# A nanobody on the helical face of a DUF1987 protein

The surface covered by this nanobody lay mostly on the helices of a DUF1987 domain-containing protein from the Bacteroidota/Chlorobiota group. It mixed phenylalanine, leucine and alanine with the long, positively charged side chains of lysine and arginine.

Target sequence: MSEDLKIDGTEDSPTIELNAERGEIVISGRSLPEDAFSFYAPVMNWISSYISSPKSESVFIFKLEYFNTASAKQIFKIVGMANDLSKTHKVSVKWYYDEGDRDMLSSGERFSKLTNLPFEYIQN

Starting nanobody: QVQLQESGGGLVQAGGSLRLSCAASGTTSDFFMMGWYRQAPGKERELVASIYFDVLAKYADSVKGRFTISRDNAKNTVYLQMNSLKPEDTAVYYCAVVDDLLDIDDEDYYYWGQGTQVTVSS

Backbone model:
């Protein structure tokens, strides 16, 4: 049974809010942790556990202002897990970007295209 | 500056196997994409296989089930295991990498190796 996971963000690390009851995975803020693998490891473990007994609908929400290459690898793994879940359950991905931030929008579009998982793009 | 060195090409009979390697030097970057392209005489260069981080691999239809791409991030090296080779696989094989996911759609931003010849005889 997955318990909820909440990690408060910092200037250089995102806020993590994972809710099993609502099927809601939220990652927000800036992602430049010193060790991206270690920072995201509990997030990866949580999502793996959630997917073993998921809600009928799940929502993955990315409200990222910025992420570096090491974080991009972790985010792409999460998108891959969302895509795997989408083969058997309803999955929504909401990808937020600031007005004029073409790089953030393009990053979401590329992850969506590579995994064949449609995203909803939402301008802040 | 990133430099790429391919190895493992050669002459092989149809049905045989080869393993290509491409080692990146000059940086310790975790590349977004590493891949293999090939160009046969008189043809345009085509993507053969690509691997995105260590998460997702994609293959040209003509090689699916026969070729396997993999990477060793500790060595900054990408491999192409080529099984059940056919004369149609004869080409110069090029390693390519791209550092940033924003550059993936523009091959002008790719780093390219010098190529290694693969020749498959019938």
């Amino acid at each position: 049974m997955s318990e909820d996971l909440k990690i408060d963000g910092t200037e250089d690390s995102p806020t993590i809010e994972l809710n099993a009851e609502r099927g809601e995975i939220v990652i927000s803020g800036r992602s430049l942790p010193e060790d991206a693998f270690s920072f995201y490891a509990p997030v990866m473990n949580w999502i793996s556990s959630y997917i073993s007994s998921p809600k009928s609908e799940s929502v993955f929400i990315f409200k990222l202002e910025y992420f570096n290459t090491a974080s991009a690898k972790q985010i792409f793994k999460i998108v891959g897990m969302a895509n795997d879940l989408s083969k058997t359950h309803k999955v929504s991905v909401k990808w937020y970007y600031d007005e004029g931030d073409r790089d953030m929008l393009s990053s979401g579009e590329r992850f969506s295209k590579l995994t064949n998982l449609p995203f909803e793009y939402i301008q802040n | 500056q990133v430099q790429l060195q391919e190895s493992g090409g050669g002459l092989v009979q149809a049905g045989g196997s080869l393993r290509l390697s491409c080692a990146a030097s000059g940086t310790t970057s975790d590349f977004f994409m590493m891949g293999w392209y090939r160009q046969a005489p008189g043809k345009e260069r085509e993507l053969v296989a690509s691997i995105y981080f260590d998460v997702l691999a994609k293959y040209a239809d003509s090689v699916k089930g026969r070729f396997t791409i993999s990477r060793d991030n500790a060595k900054n090296t990408v491999y192409l295991q080529m099984n059940s080779l056919k004369p149609e696989d004869t080409a110069v094989y090029y390693c390519a990498v791209v550092d940033d996911l924003l550059d993936i759609d523009d091959e002008d931003y790719y780093y390219w190796g010098q190529g290694t010849q693969v020749t498959v005889s019938s």

Residues are numbered sequentially along each chain, without an antibody numbering scheme. All structures and changes in binding described here were predicted, not measured. Each candidate was made from, and compared with, the baseline, meaning the best design up to that point.

At the outset, the binder's Phe32 in CDR1 and Tyr52, Phe53, Val55, Leu56 and Lys58 in CDR2 covered a patch that included target Ala72, Phe76 and Leu114. Binder Asp30 and Asp54 both formed salt bridges with target Lys73. CDR3 lay around target Arg110, which paired with binder Asp105.

## CDR2 beside the target's lysines

D54Y was expected to weaken the complex greatly. The binder's aspartate had paired with target Lys73, whereas the tyrosine hydrogen-bonded to target Lys77. Binder Asp30 also lost its salt bridge to Lys73, keeping a backbone hydrogen bond instead. New packing by binder Phe32 apparently could not make up for leaving the lysine without its acidic partners.

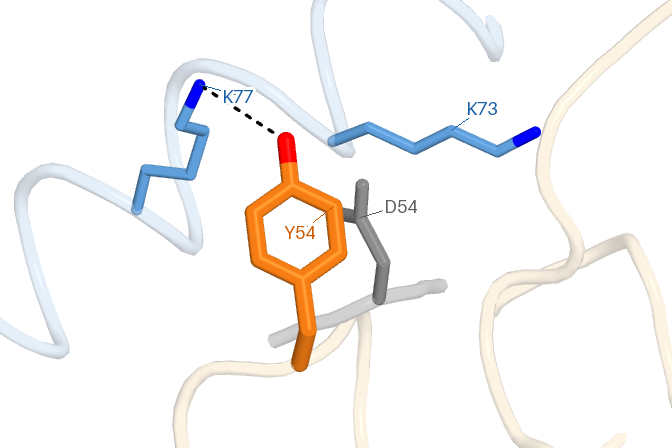
The D54Y change near target Lys73 and Lys77, with the old side chain gray, the new one orange and target residues blue. Throughout, dashed lines are the polar contacts of just the one model drawn; the text goes by what most predictions agree on, which may be fewer bonds.

Swapping in Y52V/D54E gave a much weaker predicted binder. Valine at 52 still touched target Phe76 and Leu114, though with less surface to offer than tyrosine. Glutamate preserved the charge at 54 but found no stable partner, and binder Lys58 stopped packing against target Leu114. Either the smaller residue or the longer acid could have been responsible.

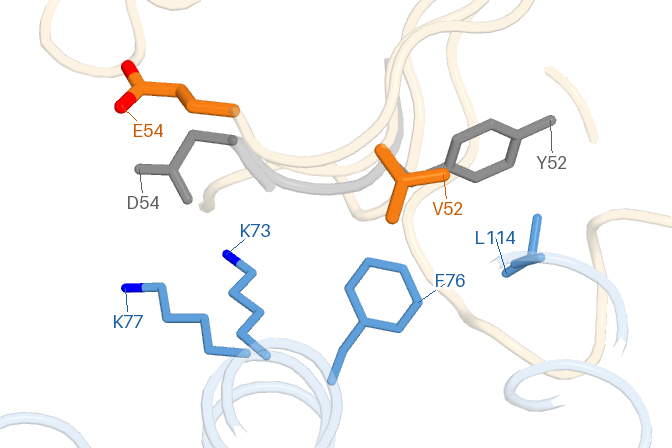
Y52V/D54E with target Lys73, Phe76, Lys77 and Leu114.

In silico, D54N lowered affinity. Asparagine, similar in shape to aspartate but neutral, made no lasting contact, and binder Asp30 again lost its bridge to target Lys73. In this starting design, position 54 seemed to need both the charge and the short reach of aspartate.

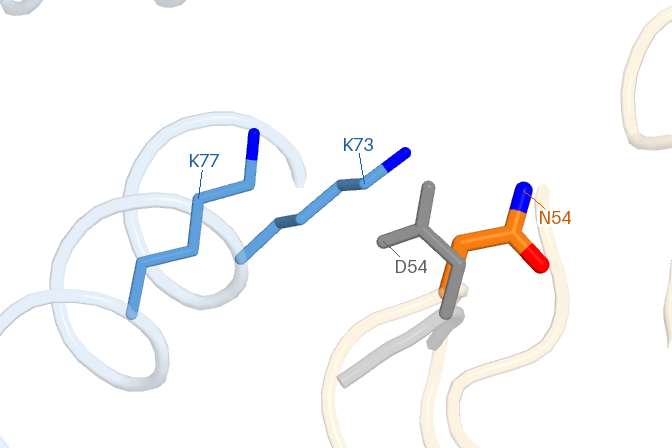
D54N beside target Lys73 and Lys77.

## CDR3 around target Phe111

The affinity prediction for L101Y/L102R was an improvement over the baseline. Binder Leu101 had rested on target Ser107, Arg110 and Phe111. Tyrosine kept Ser107 and Phe111, reached target Phe67 and Ala72, and hydrogen-bonded to Ser107. Position 102 exchanged packing on target Asp103 and Ser106 for a backbone hydrogen bond with Arg110.

An aromatic ring plausibly suited a site lined with phenylalanines, although the two changes were not separated. Binder Lys58 shifted its hydrogen bond from the backbone of target Leu114 to that of Lys113, and binder Asp54 lost its salt bridge, which was evidently dispensable in this arrangement. Both changes entered the baseline.

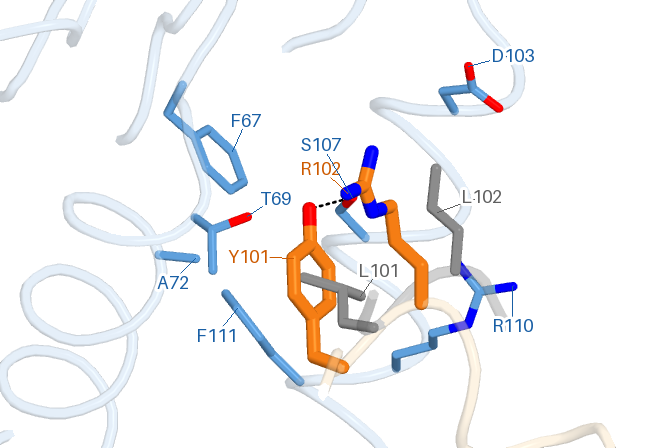
L101Y/L102R among target Phe67, Ala72, Ser107, Arg110 and Phe111.

## CDR2 over target Phe76 and Leu114

With V55M/K58M, the modelled binder held the target far less tightly. Methionine at 55 covered target Phe76 and Lys77, as valine had. Methionine at 58 still packed on target Leu114 but had no amino group to hydrogen-bond with the backbone of Lys113. That loss may have mattered, as may the loss of a salt bridge that binder Asp105 had by then formed with Lys113.

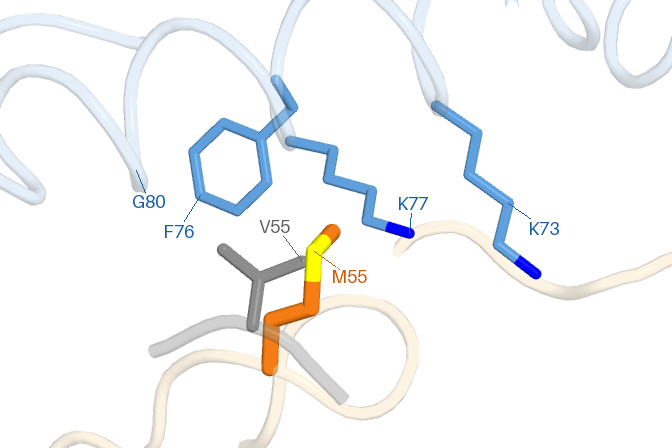
V55M near target Lys73, Phe76, Lys77 and Gly80.

L56I/A57T was expected to strengthen the complex. In the baseline, binder Leu56 packed only on target Phe76, while isoleucine also reached target Gly80 and Leu114. Neither alanine nor threonine at 57 made steady contact. A better fit of the differently branched side chain was the likelier explanation, though an indirect effect of threonine could not be excluded. The pair was carried forward.

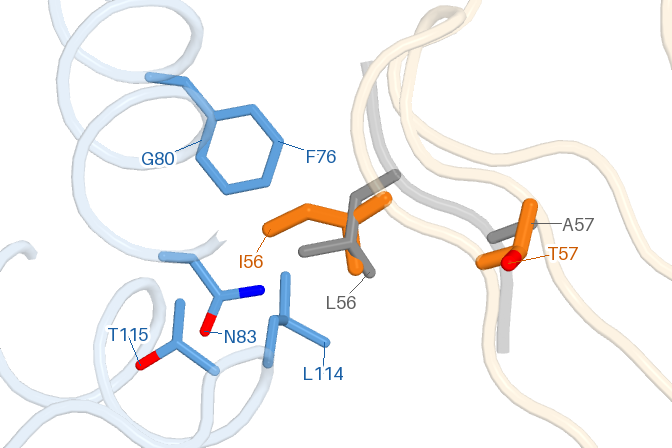
L56I/A57T with target Phe76, Gly80, Asn83, Leu114 and Thr115.

## CDR1 and CDR2 along target Lys73 to Gly80

Swapping in D30T left a weaker predicted binder. The binder's aspartate had both packed against target Lys73 and paired with its charge, but threonine scarcely reached it. Binder Phe53 also slipped off target Phe76. A neutral hydroxyl appeared to be a poor substitute for a carboxylate here.

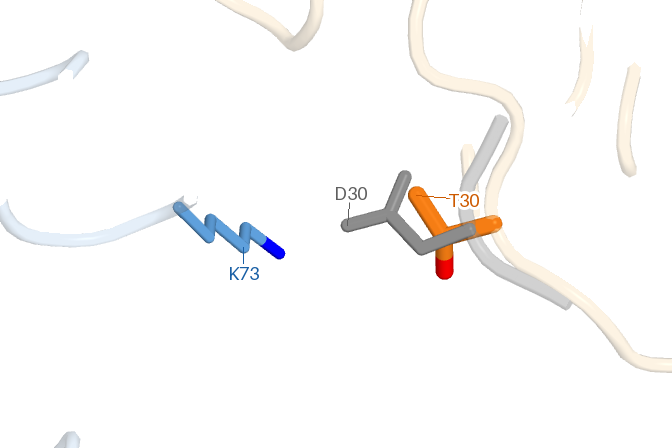
D30T beside target Lys73.

In silico, V55F left affinity about the same. The ring kept valine's contacts with target Lys77 and Gly80 but traded Phe76 for Met81. Binder Asp30 moved its salt bridge from target Lys73 to Lys77, and Lys73 gained hydrogen bonds from CDR1, while binder Phe32 left target Leu114. Gains and losses seemed to cancel, and valine stayed.

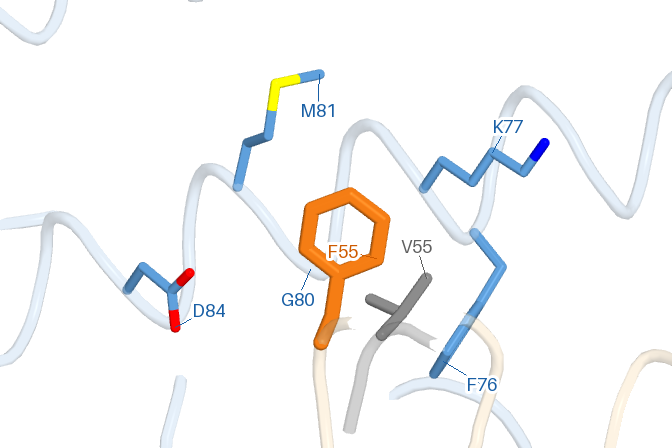
V55F among target Phe76, Lys77, Gly80, Met81 and Asp84.

For F32A/I56T, the affinity prediction was a steep decline. Binder Phe32 had covered target Phe76 and Leu114, whereas alanine only grazed target Thr69. Threonine at 56 retained Phe76 but lost Gly80 and Leu114. Both changes stripped hydrophobic surface from the same patch, which the return of binder Asp54's salt bridge apparently could not offset.

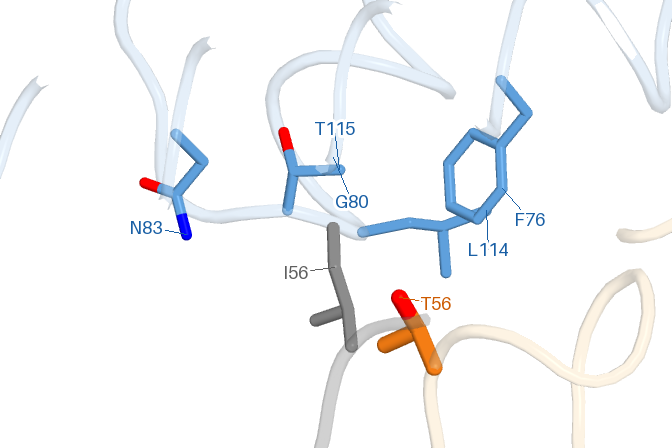
I56T with target Phe76, Gly80, Leu114 and Thr115.

With I56V, the binder was predicted to bind less tightly. Valine kept target Phe76 but fell short of Gly80 and Leu114, and nothing else shifted. Since it is just one carbon smaller than isoleucine, the result suggested that reach mattered at this position as well as hydrophobicity.

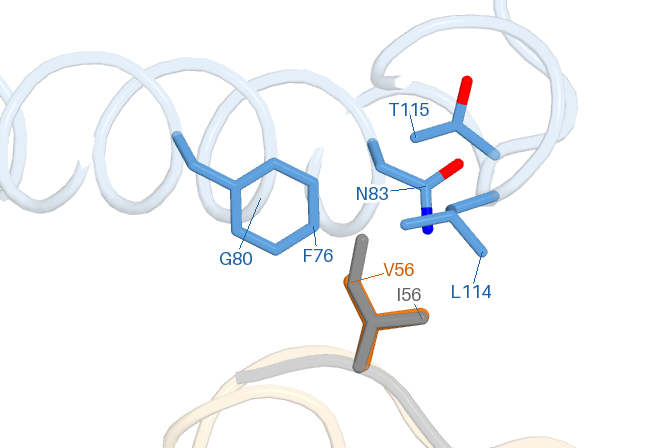
I56V facing target Phe76, Gly80 and Leu114.

F53W was expected to make the complex stronger. The binder's phenylalanine had lain on target Lys73 and Phe76, and tryptophan extended that coverage to Ala72. Its broad ring probably suited a surface formed by a small residue, an aromatic ring and the hydrocarbon stem of a lysine. Binder Asp105 regained its bridge to target Lys113, while binder Tyr101 lost contact with target Ser107. Trp53 joined the baseline.

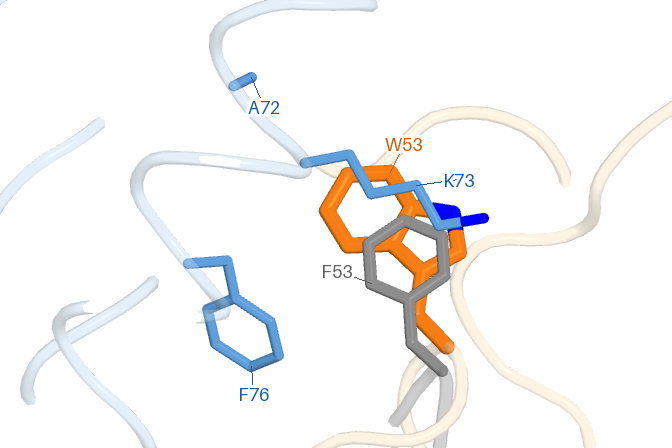
F53W against target Ala72, Lys73 and Phe76.

## CDR3 and the periphery

Swapping in Y101E/D105W produced a far weaker binder in the model. Glutamate at 101 made a backbone hydrogen bond with target Arg110 but abandoned tyrosine's packing on Ala72 and Phe111. Tryptophan at 105 lay against target Arg110 and Lys113, in place of the salt bridge to Lys113. The pair put a charge at a hydrophobic site and removed one from a basic site, and either mismatch could have been costly.

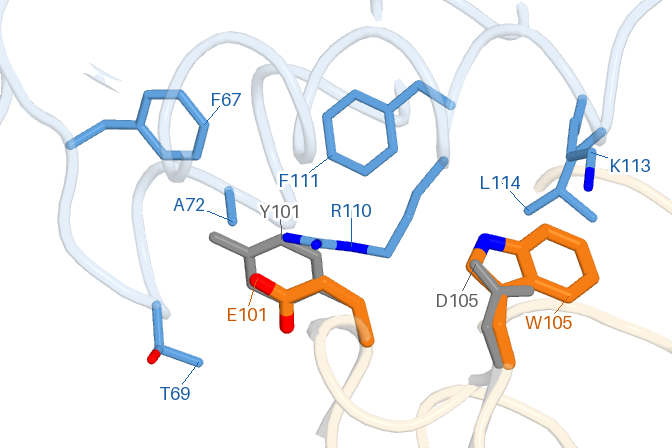
Y101E/D105W near target Ala72, Arg110, Phe111 and Lys113.

In silico, T28I/Y109S had little effect on affinity. Neither binder position made steady contact before or after, which probably explained the indifference. Elsewhere, binder Asp105 gained a bridge to target Arg110 and binder Lys58 lost its hydrogen bond, so that bond did not seem essential by itself. Neither change was kept.

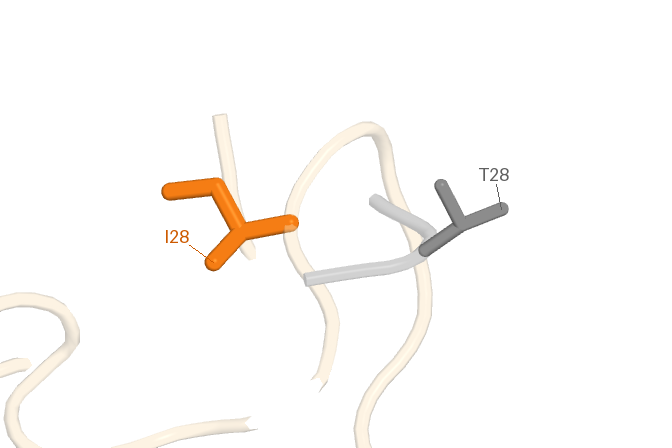
T28I, with the old binder laid onto the new pose and no target residue close enough to be drawn.

## The aromatic residues and their neighbors

The affinity prediction for Y52F showed no real departure from the baseline. Phenylalanine packed on target Phe76 and Leu114 just as tyrosine had, implying that the hydroxyl contributed little. The baseline retained Tyr52.

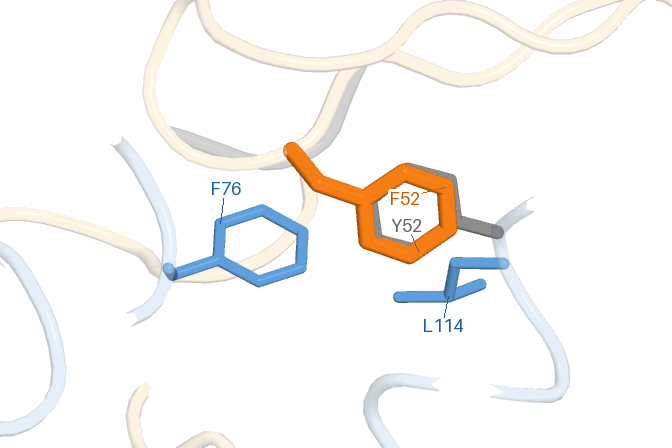
Y52F against target Phe76 and Leu114.

With D30L/Y101H, predicted binding was much looser. Leucine at 30 gave up the salt bridge and hardly met target Lys73, echoing threonine. The smaller, more polar histidine at 101 kept target Phe111 but lost Ala72. Both sites probably suffered, in unknown proportions.

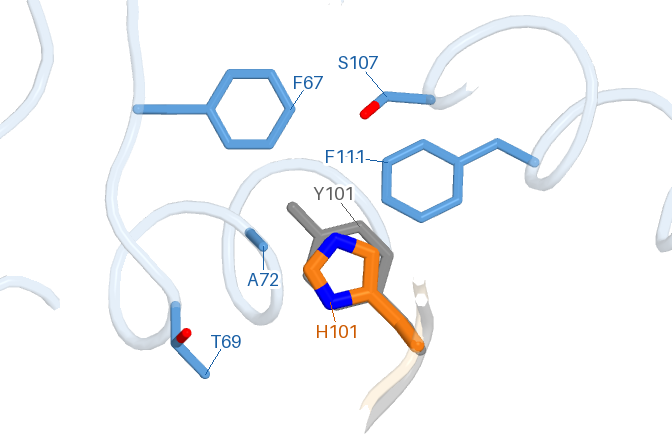
Y101H among target Phe67, Thr69, Ala72, Ser107 and Phe111.

I56T/R102L was expected to weaken the complex sharply. Threonine still touched target Phe76 and Leu114, but placed a hydroxyl on a nonpolar patch. Leucine at 102 lost the backbone hydrogen bond to target Arg110 and only brushed that residue and Ser107. This was consistent with a contribution from binder Arg102, but the accompanying threonine prevented a firm conclusion.

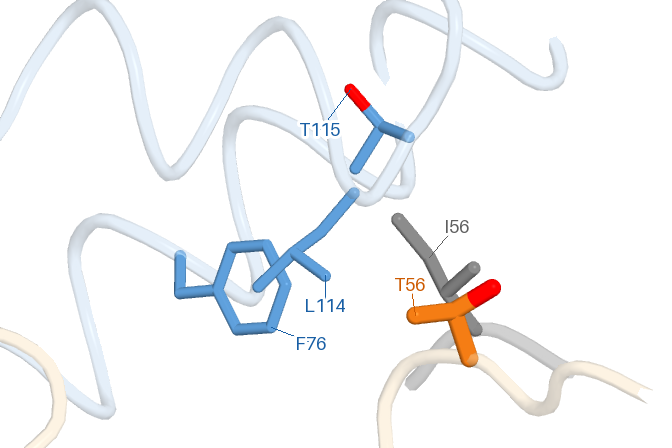
I56T beside target Phe76, Leu114 and Thr115.

Swapping in Y52S/Y101W gave a much poorer predicted binder. Tryptophan at 101 added target Phe67, Ser107 and Arg110 to tyrosine's contacts. Serine at 52, however, lost target Leu114, and so did binder Ile56. Removal of the ring at 52 was a plausible cause, given the earlier result with valine, but tryptophan might also have fitted badly despite touching more of the target.

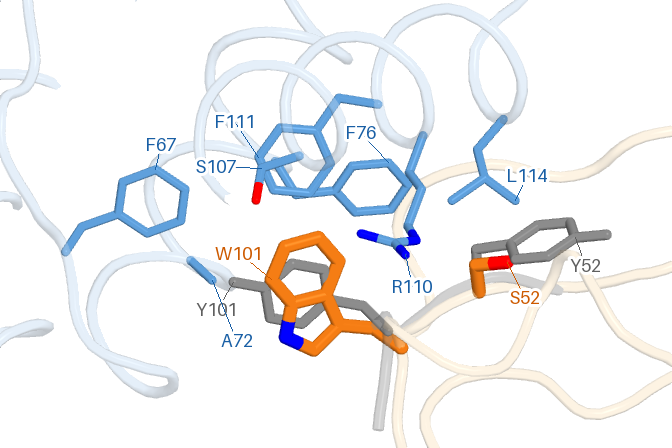
Y52S/Y101W with target Phe67, Ala72, Phe76, Arg110, Phe111 and Leu114.

In silico, Y52F/W53D lowered affinity severely. Phenylalanine at 52 kept its contacts and had been neutral alone, which pointed to position 53. There, aspartate retained target Phe76 and formed a salt bridge with Lys77, but lost tryptophan's cover of Ala72 and Lys73. Even with binder Asp54 also pairing with Lys77, exposed charge pairs seemed unable to replace the large ring.

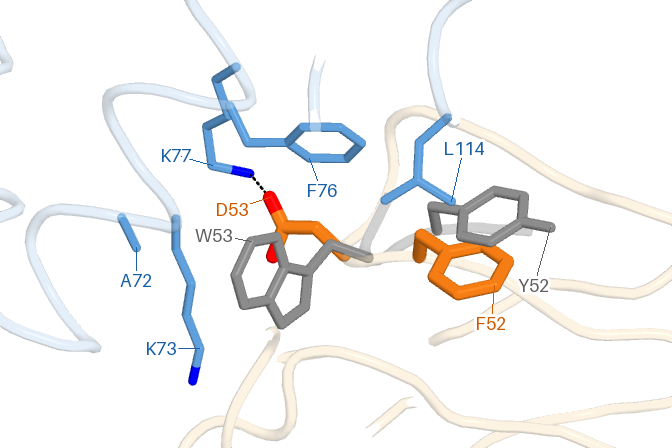
Y52F/W53D near target Ala72, Lys73, Phe76, Lys77 and Leu114.

## The assembled interface

The best design carried F53W/L56I/A57T/L101Y/L102R. It was predicted to bind far better than the starting nanobody, and its interface was modelled with confidence.

Final nanobody: QVQLQESGGGLVQAGGSLRLSCAASGTTSDFFMMGWYRQAPGKERELVASIYWDVITKYADSVKGRFTISRDNAKNTVYLQMNSLKPEDTAVYYCAVVDDYRDIDDEDYYYWGQGTQVTVSS

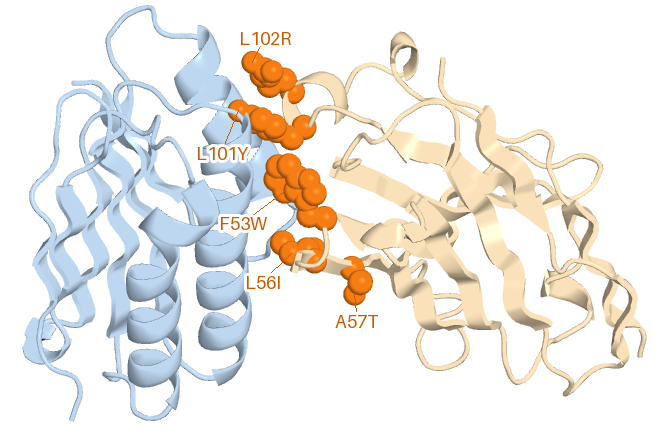
The final complex, with the target pale blue, the binder pale orange and the side chains that differ from the start as orange spheres.

The predictions favored broad hydrophobic coverage of target Ala72, Phe76, Phe111 and Leu114. On the binder, this meant tryptophan at 53, phenylalanine at 32, either tyrosine or phenylalanine at 52, isoleucine at 56 and tyrosine at 101. Position 55 accepted valine or phenylalanine. The evidence for 32 and 101 came only from paired changes.

Around that core, the predictions favored aspartate at binder position 30 to meet target Lys73. The best design also placed Asp105 and Lys58 against target Lys113, and Arg102 by target Arg110, though none was tested alone. Asp54 ended without a steady contact, but every candidate replacing it in the starting design had fared worse.

The predictions argued against shrinking the core side chains, making them polar or charged, or neutralizing Asp30. New salt bridges and wider contact did not ensure better computed binding when coverage of the hydrophobic patch was given up.